# Fitting an antibody to a helical face of a sigma factor

How can one binding surface suit both charged and oily side chains? That is the problem posed by this site on an ECF-subfamily RNA polymerase sigma-24 subunit from Actinomycetota, whose helices display acids and arginines close to leucines. Nonpolar groups gain from being shielded from water, while charges are costly to bury without a partner.

Target sequence: MPVPATRDDSSIAPVDPARPRRSRLPPFDAVVELHGRALLRFCIARLGPDRGEDAFQETLLAALRRYPQLRDPDAVLGWLFAIAHRKVIDGARSAARGPTPSDRIDEQAGAWLDPEPTGSVWSRVAQLPPKQREAIALRFLADLPHRDVGAAMGTSTEAARRNVHEGLRRLRADGDRA

Starting antibody Fv: VH: QVQLQESGPGLVKPSETLSLTCTVSGFSIKRYFLHWVRQAPGKGLEWLGVIFHGAFIRYNTPFTSRLTISVDTSKNQFSLKLSSVTAADTAVYYCARGTQFYIRHWGQGTLVTVSS VL: EIVLTQSPDFQSVTPKEKVTITCRASQSVDNFLHWYQQKPDQSPKLLIKHASSLQSGIPSRFSGSGSGTDFTLTINSLEAEDAATYYCQQSYSIPATFGQGTKLEIK

Here is the predicted structure of the unmutated complex.
Amino acid sequence: MPVPATRDDSSIAPVDPARPRRSRLPPFDAVVELHGRALLRFCIARLGPDRGEDAFQETLLAALRRYPQLRDPDAVLGWLFAIAHRKVIDGARSAARGPTPSDRIDEQAGAWLDPEPTGSVWSRVAQLPPKQREAIALRFLADLPHRDVGAAMGTSTEAARRNVHEGLRRLRADGDRA
Amino acid sequence: QVQLQESGPGLVKPSETLSLTCTVSGFSIKRYFLHWVRQAPGKGLEWLGVIFHGAFIRYNTPFTSRLTISVDTSKNQFSLKLSSVTAADTAVYYCARGTQFYIRHWGQGTLVTVSS
Amino acid sequence: EIVLTQSPDFQSVTPKEKVTITCRASQSVDNFLHWYQQKPDQSPKLLIKHASSLQSGIPSRFSGSGSGTDFTLTINSLEAEDAATYYCQQSYSIPATFGQGTKLEIK
């Protein structure tokens, strides 16, 4: 059941009317404790340690203000990462200031993303096309199943699976690095 | 300039409540994770707890029944209260700002002695 | 709770030498391991975050490595100002915990 991750009021998609709504949201501090590590990793992988930390803090503030409106407890993870994804995009645009060539694959400021403790593979991930890069980071850095990757990116589960598959194919092709 | 400064009594009697306030400048406390850490004389660092926006609060396990961390956003201050103190609570107390995971900015520290 | 054990407790070192301090966690903390420096009568200062990410403003002679349970802080060419006590800290689970500290002295 995908949750739309649009830029409106962070409203979630209409709930499946065949299921009565009796679940309650976990306390917000439990959400932060459970998912904060993956959220910070995602932000740092995209924006580097300093701007990534800022995006993480802004994500938590935005999530806190909107959390009482979230109706589906099963959507919390995807919803949280949808907010983080938006903050990362905003941070990346703010950071891009030199005359960088501007086409679809090269518009991202991925060259400044270097998640050092996860090794050089993440610098190679930063060079992937944007949707593949995001899907790979969310799937493997954030450890989200494909359904939640799709929700976080505002795409279908099938689109998320394709982006992960294609991203892995590109990384495998680059892995022949002799 | 990010600055944090601890204030409060330097001497507290056993069984009473240790109460400290951290006054900050250069940032809004509601936007950051705020920590308390202490260090007994000649000993290592001991994490006491963290608060974020009043909505995320966690205490170190031995302190869950005695420790309260709170914020006053109108004064841009946050506070620590530790009840039923003993000599083992004698330490330098630091307030600090960071993320959920680590601390970037530390206060100067204030020594609190628990003694009759 | 996760216990961090540093080694050595104390080390007397000569300037310009390479210094290695280790931190062993009682269970995996992934890369959620951070390093602090505390000079005498001063507040701690963050050196390294997430095992190996050098904090802004810290000299490049400091580096960190490791993941899981075994971590290392390295000072590649020791300077006199590096005399301090060094602490590792994990943030993988609450409560956050510190190692017992490693004191470095010059000479």
């Amino acid at each position: 059941m995908p949750v739309p991750a649009t830029r409106d009021d962070s409203s979630i998609a209409p709930v499946d009317p065949a299921r009565p709504r009796r679940s309650r949201l976990p306390p917000f501090d439990a959400v932060v404790e459970l998912h904060g590590r993956a959220l910070l990793r995602f932000c740092i992988a995209r924006l580097g340690p300093d701007r990534g930390e800022d995006a993480f803090q802004e994500t938590l503030l935005a999530a806190l203000r909107r959390y009482p409106q979230l109706r589906d407890p099963d959507a919390v993870l995807g919803w949280l990462f949808a907010i983080a994804h938006r903050k990362v995009i905003d941070g990346a645009r703010s950071a891009a200031r030199g005359p960088t060539p501007s086409d679809r694959i090269d518009e991202q400021a991925g060259a400044w993303l270097d998640p050092e403790p996860t090794g050089s593979v993440w610098s190679r991930v930063a060079q992937l096309p944007p949707k593949q890069r995001e899907a790979i980071a969310l799937r493997f850095l954030a450890d989200l199943p494909h359904r939640d990757v799709g929700a976080a990116m505002g795409t279908s589960t099938e689109a998320a699976r394709r982006n992960v598959h294609e991203g892995l194919r590109r990384l495998r092709a680059d892995g022949d690095r002799a | 300039q990010v600055q944090l400064q601890e204030s409060g009594p330097g001497l507290v009697k056993p069984s009473e409540t240790l109460s400290l306030t951290c006054t900050v400048s250069g940032f809004s406390i509601k936007r950051y994770f705020l920590h308390w850490v202490r260090q007994a004389p000649g000993k290592g660092l001991e994490w006491l707890g963290v608060i974020f926006h009043g909505a995320f609060i966690r205490y170190n396990t031995p302190f869950t029944s005695r420790l309260t961390i709170s914020v006053d956003t109108s004064k841009n201050q946050f506070s620590l209260k530790l009840s039923s103190v003993t000599a083992a609570d004698t330490a330098v107390y630091y307030c600090a700002r960071g993320t959920q995971f680590y601390i970037r900015h530390w206060g100067q520290g204030t020594l609190v002695t628990v003694s009759s | 709770e996760i216990v961090l054990t540093q080694s050595p407790d104390f080390q007397s070192v000569t300037p310009k030498e390479k210094v290695t301090i280790t931190c062993r966690a009682s269970q995996s903390v992934d890369n959620f391991l951070h390093w602090y420096q505390q000079k005498p009568d001063q507040s701690p200062k963050l050196l390294i975050k997430h095992a190996s990410s050098l904090q802004s403003g810290i000299p490049s002679r400091f580096s960190g490595s490791g993941s899981g349970t075994d971590f290392t802080l390295t000072i590649n060419s020791l300077e006199a100002e590096d005399a301090a006590t060094y602490y590792c800290q994990q943030s993988y689970s609450i409560p956050a915990t510190f190692g017992q500290g490693t004191k470095l002295e010059i000479k």

Every structure and outcome here comes from computer prediction, with nothing measured at the bench. Residues are numbered sequentially along each chain, without a standard antibody scheme. Each mutant is compared with the reference, the best design so far, which at first is the starting Fv.

## 1. What does heavy-chain F to I at position 101 do?

Predicted affinity falls sharply, so F stays. In the reference, this CDR-H3 ring rests against target G36, R37 and L40, whereas the mutant cannot be placed reliably. Glycine leaves a shallow opening on a helix, which plausibly suits a flat ring better than branched isoleucine.

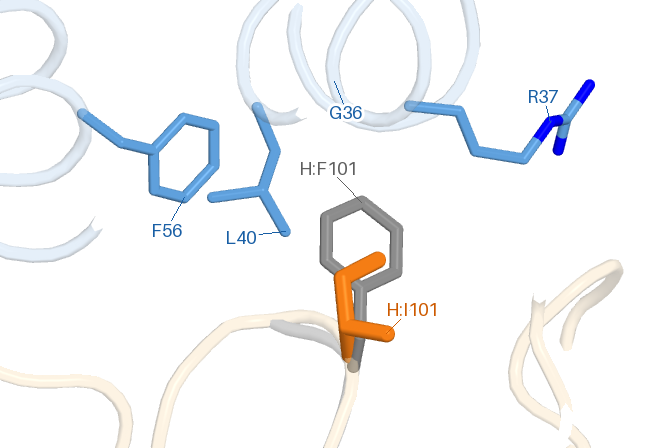
Heavy-chain F to I at position 101 is overlaid on the reference pose, with the old side chain gray, the new one orange and target G36, R37, L40 and F56 blue. Throughout, dashed lines are the polar contacts of just the one model drawn; the description keeps to bonds found in a majority of the models.

## 2. How does heavy-chain T to H at position 99 fare?

The substitution is expected to hurt badly and is dropped. This CDR-H3 threonine sits against target E53, and with histidine the binding geometry becomes uncertain. The larger ring may not fit the space that threonine occupies.

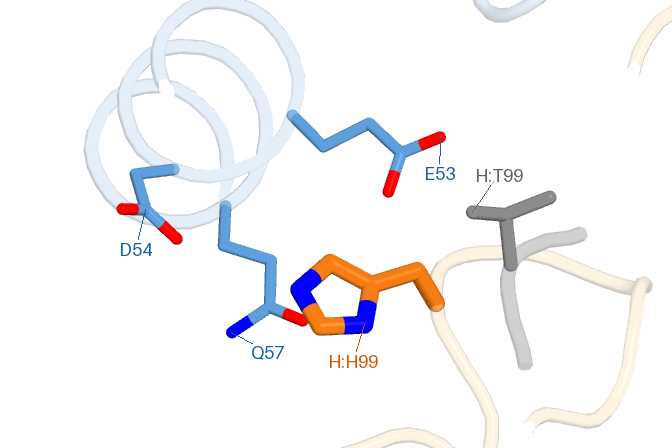
Heavy-chain T to H at position 99 is shown with target E53, D54 and Q57.

## 3. What follows from heavy-chain R to H at position 58?

Predicted binding is reduced, and the reference stands. The CDR-H2 arginine lies against target D29 and forms salt bridges with D29 and E33. The mutant has no dependable placement, but histidine, shorter and mostly neutral, is probably a poorer partner for those acids.

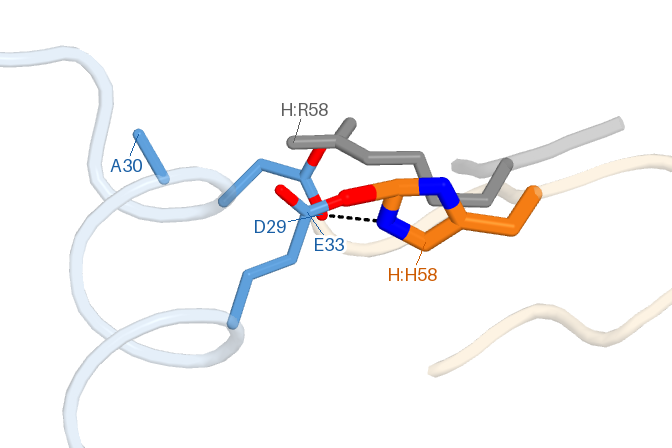
Heavy-chain R to H at position 58 appears beside target D29, A30 and E33.

## 4. What happens with heavy-chain F to N at position 56?

This is predicted to destabilize the complex greatly, so F is retained. The CDR-H2 ring covers target D29 and V32, while the mutant settles into no clear arrangement. Small, polar asparagine likely cannot supply the same nonpolar cover for the valine.

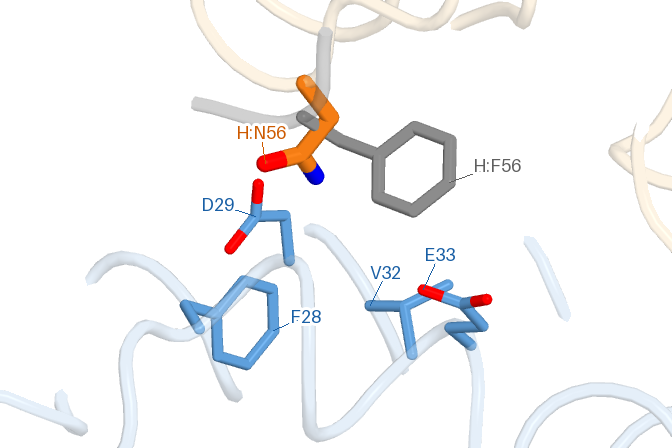
Heavy-chain F to N at position 56 is drawn with target F28, D29, V32 and E33.

## 5. How does heavy-chain R to N at position 58 compare?

Predicted affinity falls steeply, and R remains. The reference pairs this arginine with target D29 and E33, but the mutant's contacts cannot be assigned with confidence. Together with the histidine result, this suggests that the position needs reach and positive charge, beyond mere polarity.

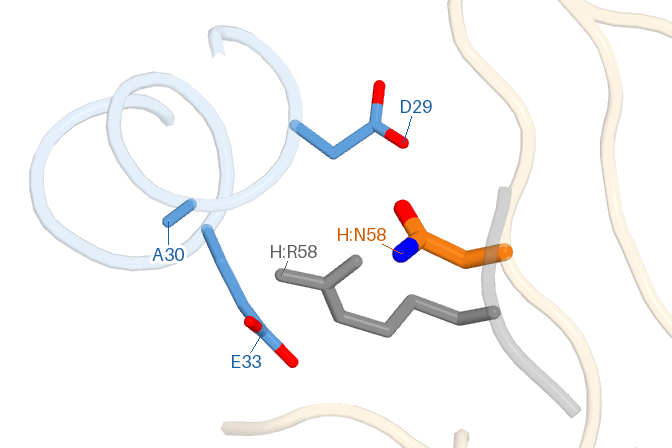
Heavy-chain R to N at position 58 is shown with target D29, A30 and E33.

## 6. What is the effect of heavy-chain Q to S at position 100?

It is expected to reduce affinity greatly and is not kept. This CDR-H3 glutamine only grazes target V32, E33, G36 and F56, yet the serine mutant has no trustworthy binding orientation. Such faint contacts do not explain so large a loss.

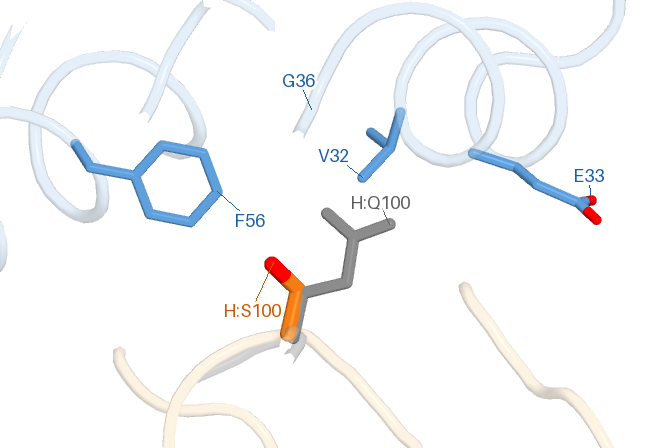
Heavy-chain Q to S at position 100 is overlaid on the reference pose near target V32, E33, G36 and F56.

## 7. What comes of heavy-chain G to Y at position 98?

Predicted binding is much reduced, so glycine stays. Its backbone hydrogen-bonds to target Q57 in the reference, and where the mutant would sit is unclear. Glycine needs little room and permits unusual backbone angles, so tyrosine may crowd or reshape CDR-H3.

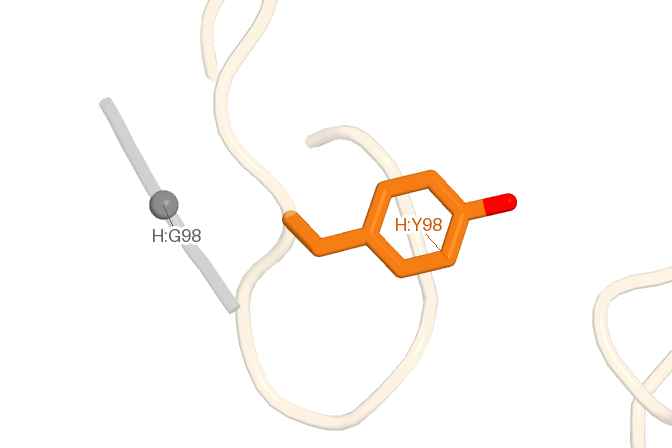
Heavy-chain G to Y at position 98 is shown with no target residue near enough to draw.

## 8. What does light-chain I to T at position 94 do?

Predicted affinity rises, and this mutant becomes the reference. Both the old and the new CDR-L3 residue only brush target E33, so the contacts offer no clear explanation. One possibility is that a hydroxyl makes a better neighbor for an acid than a purely hydrocarbon side chain does.

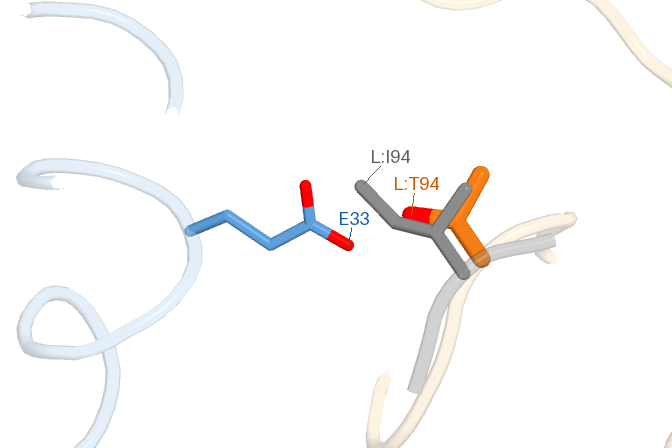
Light-chain I to T at position 94 appears beside target E33.

## 9. How does heavy-chain T to E at position 99 fare?

It is predicted to destabilize the complex severely and is discarded. Threonine lies against target E53, while the glutamate mutant yields no reliable arrangement. Repulsion between the acids may contribute, but histidine also fares poorly here, so limited room is a plausible shared cause.

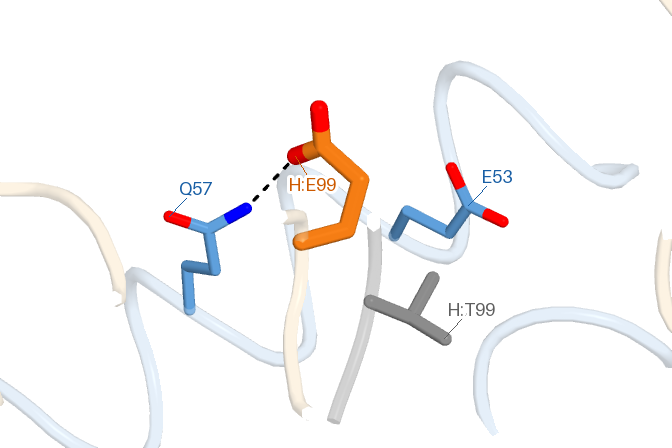
Heavy-chain T to E at position 99 is drawn with target E53 and Q57.

## 10. What happens with heavy-chain R to Q at position 104?

The substitution is expected to hurt, so R is kept. In the current reference, this CDR-H3 arginine makes salt bridges with target D50 and E53, whereas glutamine holds no consistent contact with the target. Removing a positive charge beside these acids probably accounts for the decline.

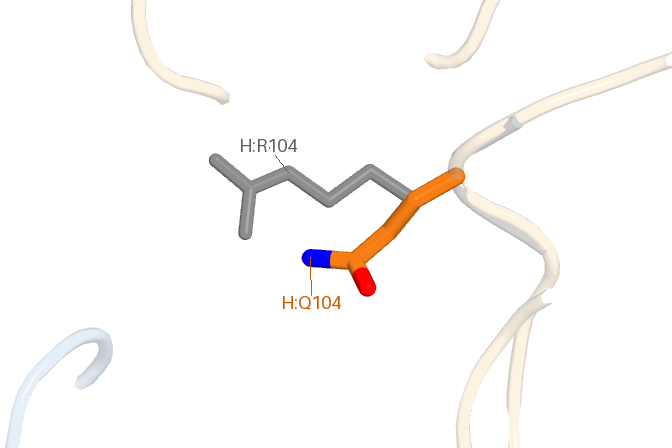
Heavy-chain R to Q at position 104 is shown with the old binder overlaid on the new pose and no target residue near enough to draw.

## 11. What does heavy-chain Q to S at position 100 do in the current reference?

Predicted affinity again falls sharply, and Q stays. With light-chain T94 present, the glutamine is modelled as hydrogen-bonding to the backbone of target V32 and leaning on target F56. The mutant's placement remains uncertain, but serine is probably too short for either contact, which may also explain the earlier result.

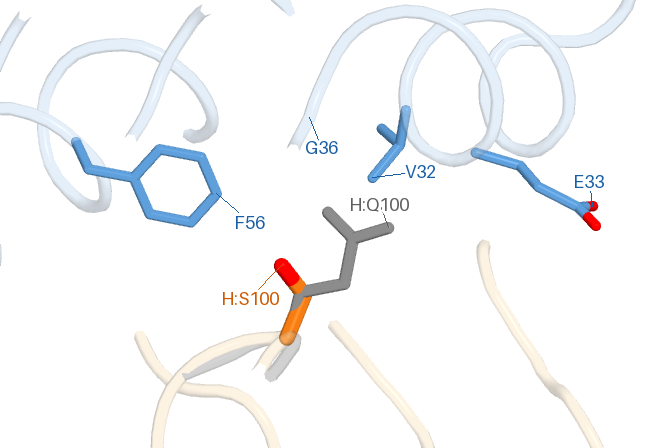
Heavy-chain Q to S at position 100 is superimposed on the reference pose with target V32, E33, G36 and F56.

## 12. What follows from heavy-chain F to N at position 33?

Predicted binding is greatly reduced, leaving the reference as it is. This CDR-H1 ring presses against target Q57 and L60, and the mutant finds no convincing fit. As at heavy-chain position 56, asparagine seems to lack the broad nonpolar surface required.

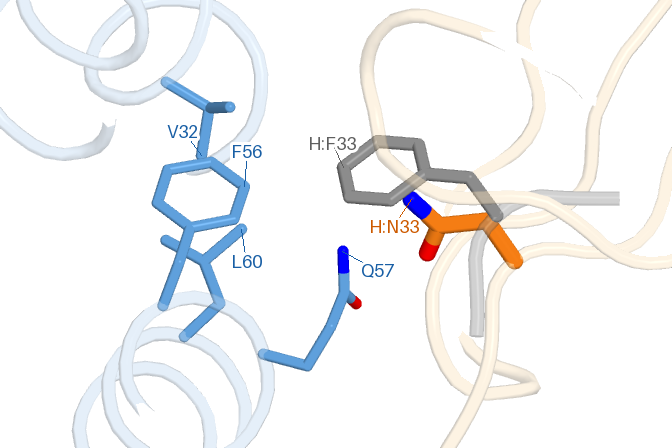
Heavy-chain F to N at position 33 is shown with target V32, F56, Q57 and L60.

## 13. How does heavy-chain F to M at position 101 compare?

This is expected to reduce affinity severely, so F remains. Here the ring contacts target G36, R37, L40 and F56, while the mutant complex is too uncertain to interpret. Since neither flexible methionine nor branched isoleucine replaces it, aromatic shape appears to matter beyond hydrophobicity alone.

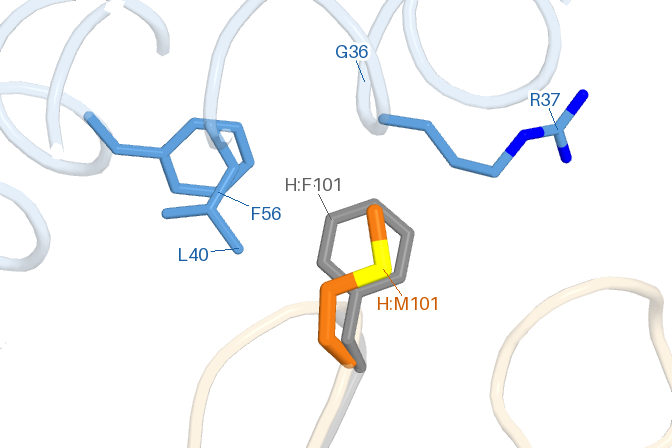
Heavy-chain F to M at position 101 is overlaid on the reference pose beside target G36, R37, L40 and F56.

## 14. What is the effect of heavy-chain H to Q at position 53?

The substitution is expected to enhance affinity and joins light-chain T94 in the reference. Both histidine and glutamine at this CDR-H2 position rest on target L64, so the contacts do not explain the gain. Glutamine's flexibility might allow a more comfortable fit.

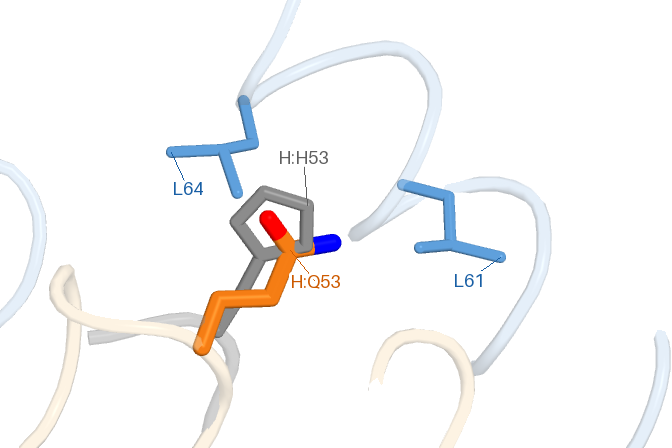
Heavy-chain H to Q at position 53 appears with target L61 and L64, the old binder overlaid on the new pose.

## 15. What comes of heavy-chain Y to T at position 102?

Predicted binding is improved, and the substitution is carried forward. The CDR-H3 tyrosine both lies against target E53 and hydrogen-bonds to it, while threonine keeps just the hydrogen bond. The smaller residue may satisfy the acid with less crowding.

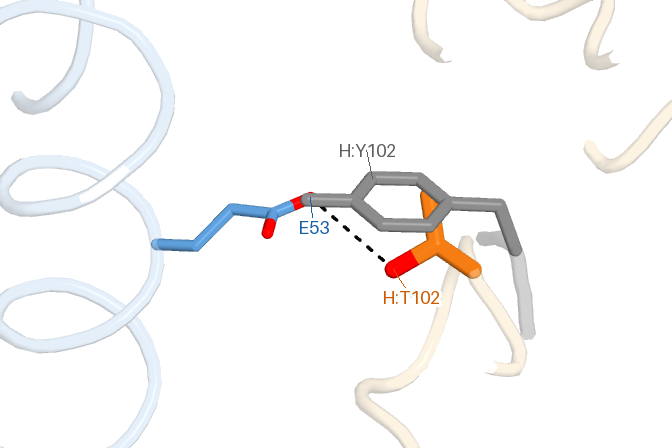
Heavy-chain Y to T at position 102 is drawn with target E53.

## The resulting design and the target's preferences

The best design combines light-chain I to T at position 94, heavy-chain H to Q at position 53 and heavy-chain Y to T at position 102. Its predicted binding is greatly improved over the start, and its interface is modelled with confidence.

Final sequence: VH: QVQLQESGPGLVKPSETLSLTCTVSGFSIKRYFLHWVRQAPGKGLEWLGVIFQGAFIRYNTPFTSRLTISVDTSKNQFSLKLSSVTAADTAVYYCARGTQFTIRHWGQGTLVTVSS VL: EIVLTQSPDFQSVTPKEKVTITCRASQSVDNFLHWYQQKPDQSPKLLIKHASSLQSGIPSRFSGSGSGTDFTLTINSLEAEDAATYYCQQSYSTPATFGQGTKLEIK

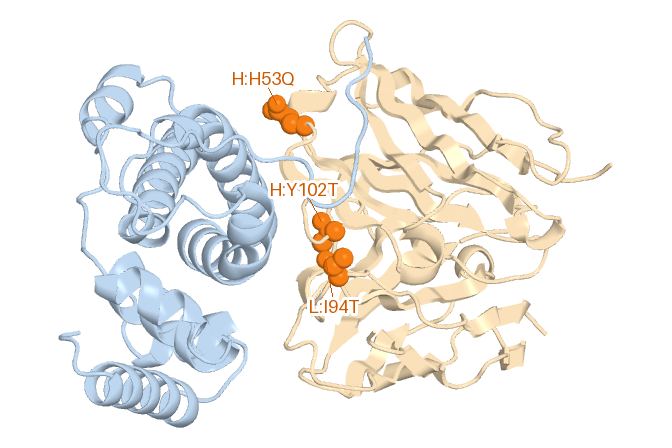
The whole final complex shows the target in pale blue and the binder in pale orange, with side chains that differ from the start as orange spheres.

The predictions favor an aromatic core on the heavy chain: F33 against target Q57 and L60, F56 over target D29, V32 and E33, and F101 against target G36, R37, L40 and F56. Heavy-chain F52 and A55, which are not varied here, also cover target leucines, and glutamine is preferred to histidine at heavy-chain position 53, beside target L64.

Around that core, they favor complementary charges. Heavy-chain R58 pairs with target D29 and E33. Arginine is also preferred to glutamine at heavy-chain position 104, although its salt bridges are not among the final modelled contacts. Other pairs, untested by substitution, link heavy-chain R31 to target E58, light-chain D30 to target R41, and light-chain K49 to target D50 and E53.

Compact polar residues are favored next to the target's glutamates. Heavy-chain T99 and T102 meet target E53, and in the final model light-chain T94 hydrogen-bonds to target E33.

On the heavy chain, the predictions argue against trading the tested phenylalanines for nonaromatic residues, removing the charge of R58 or R104, shortening Q100, or adding bulk at G98 or T99.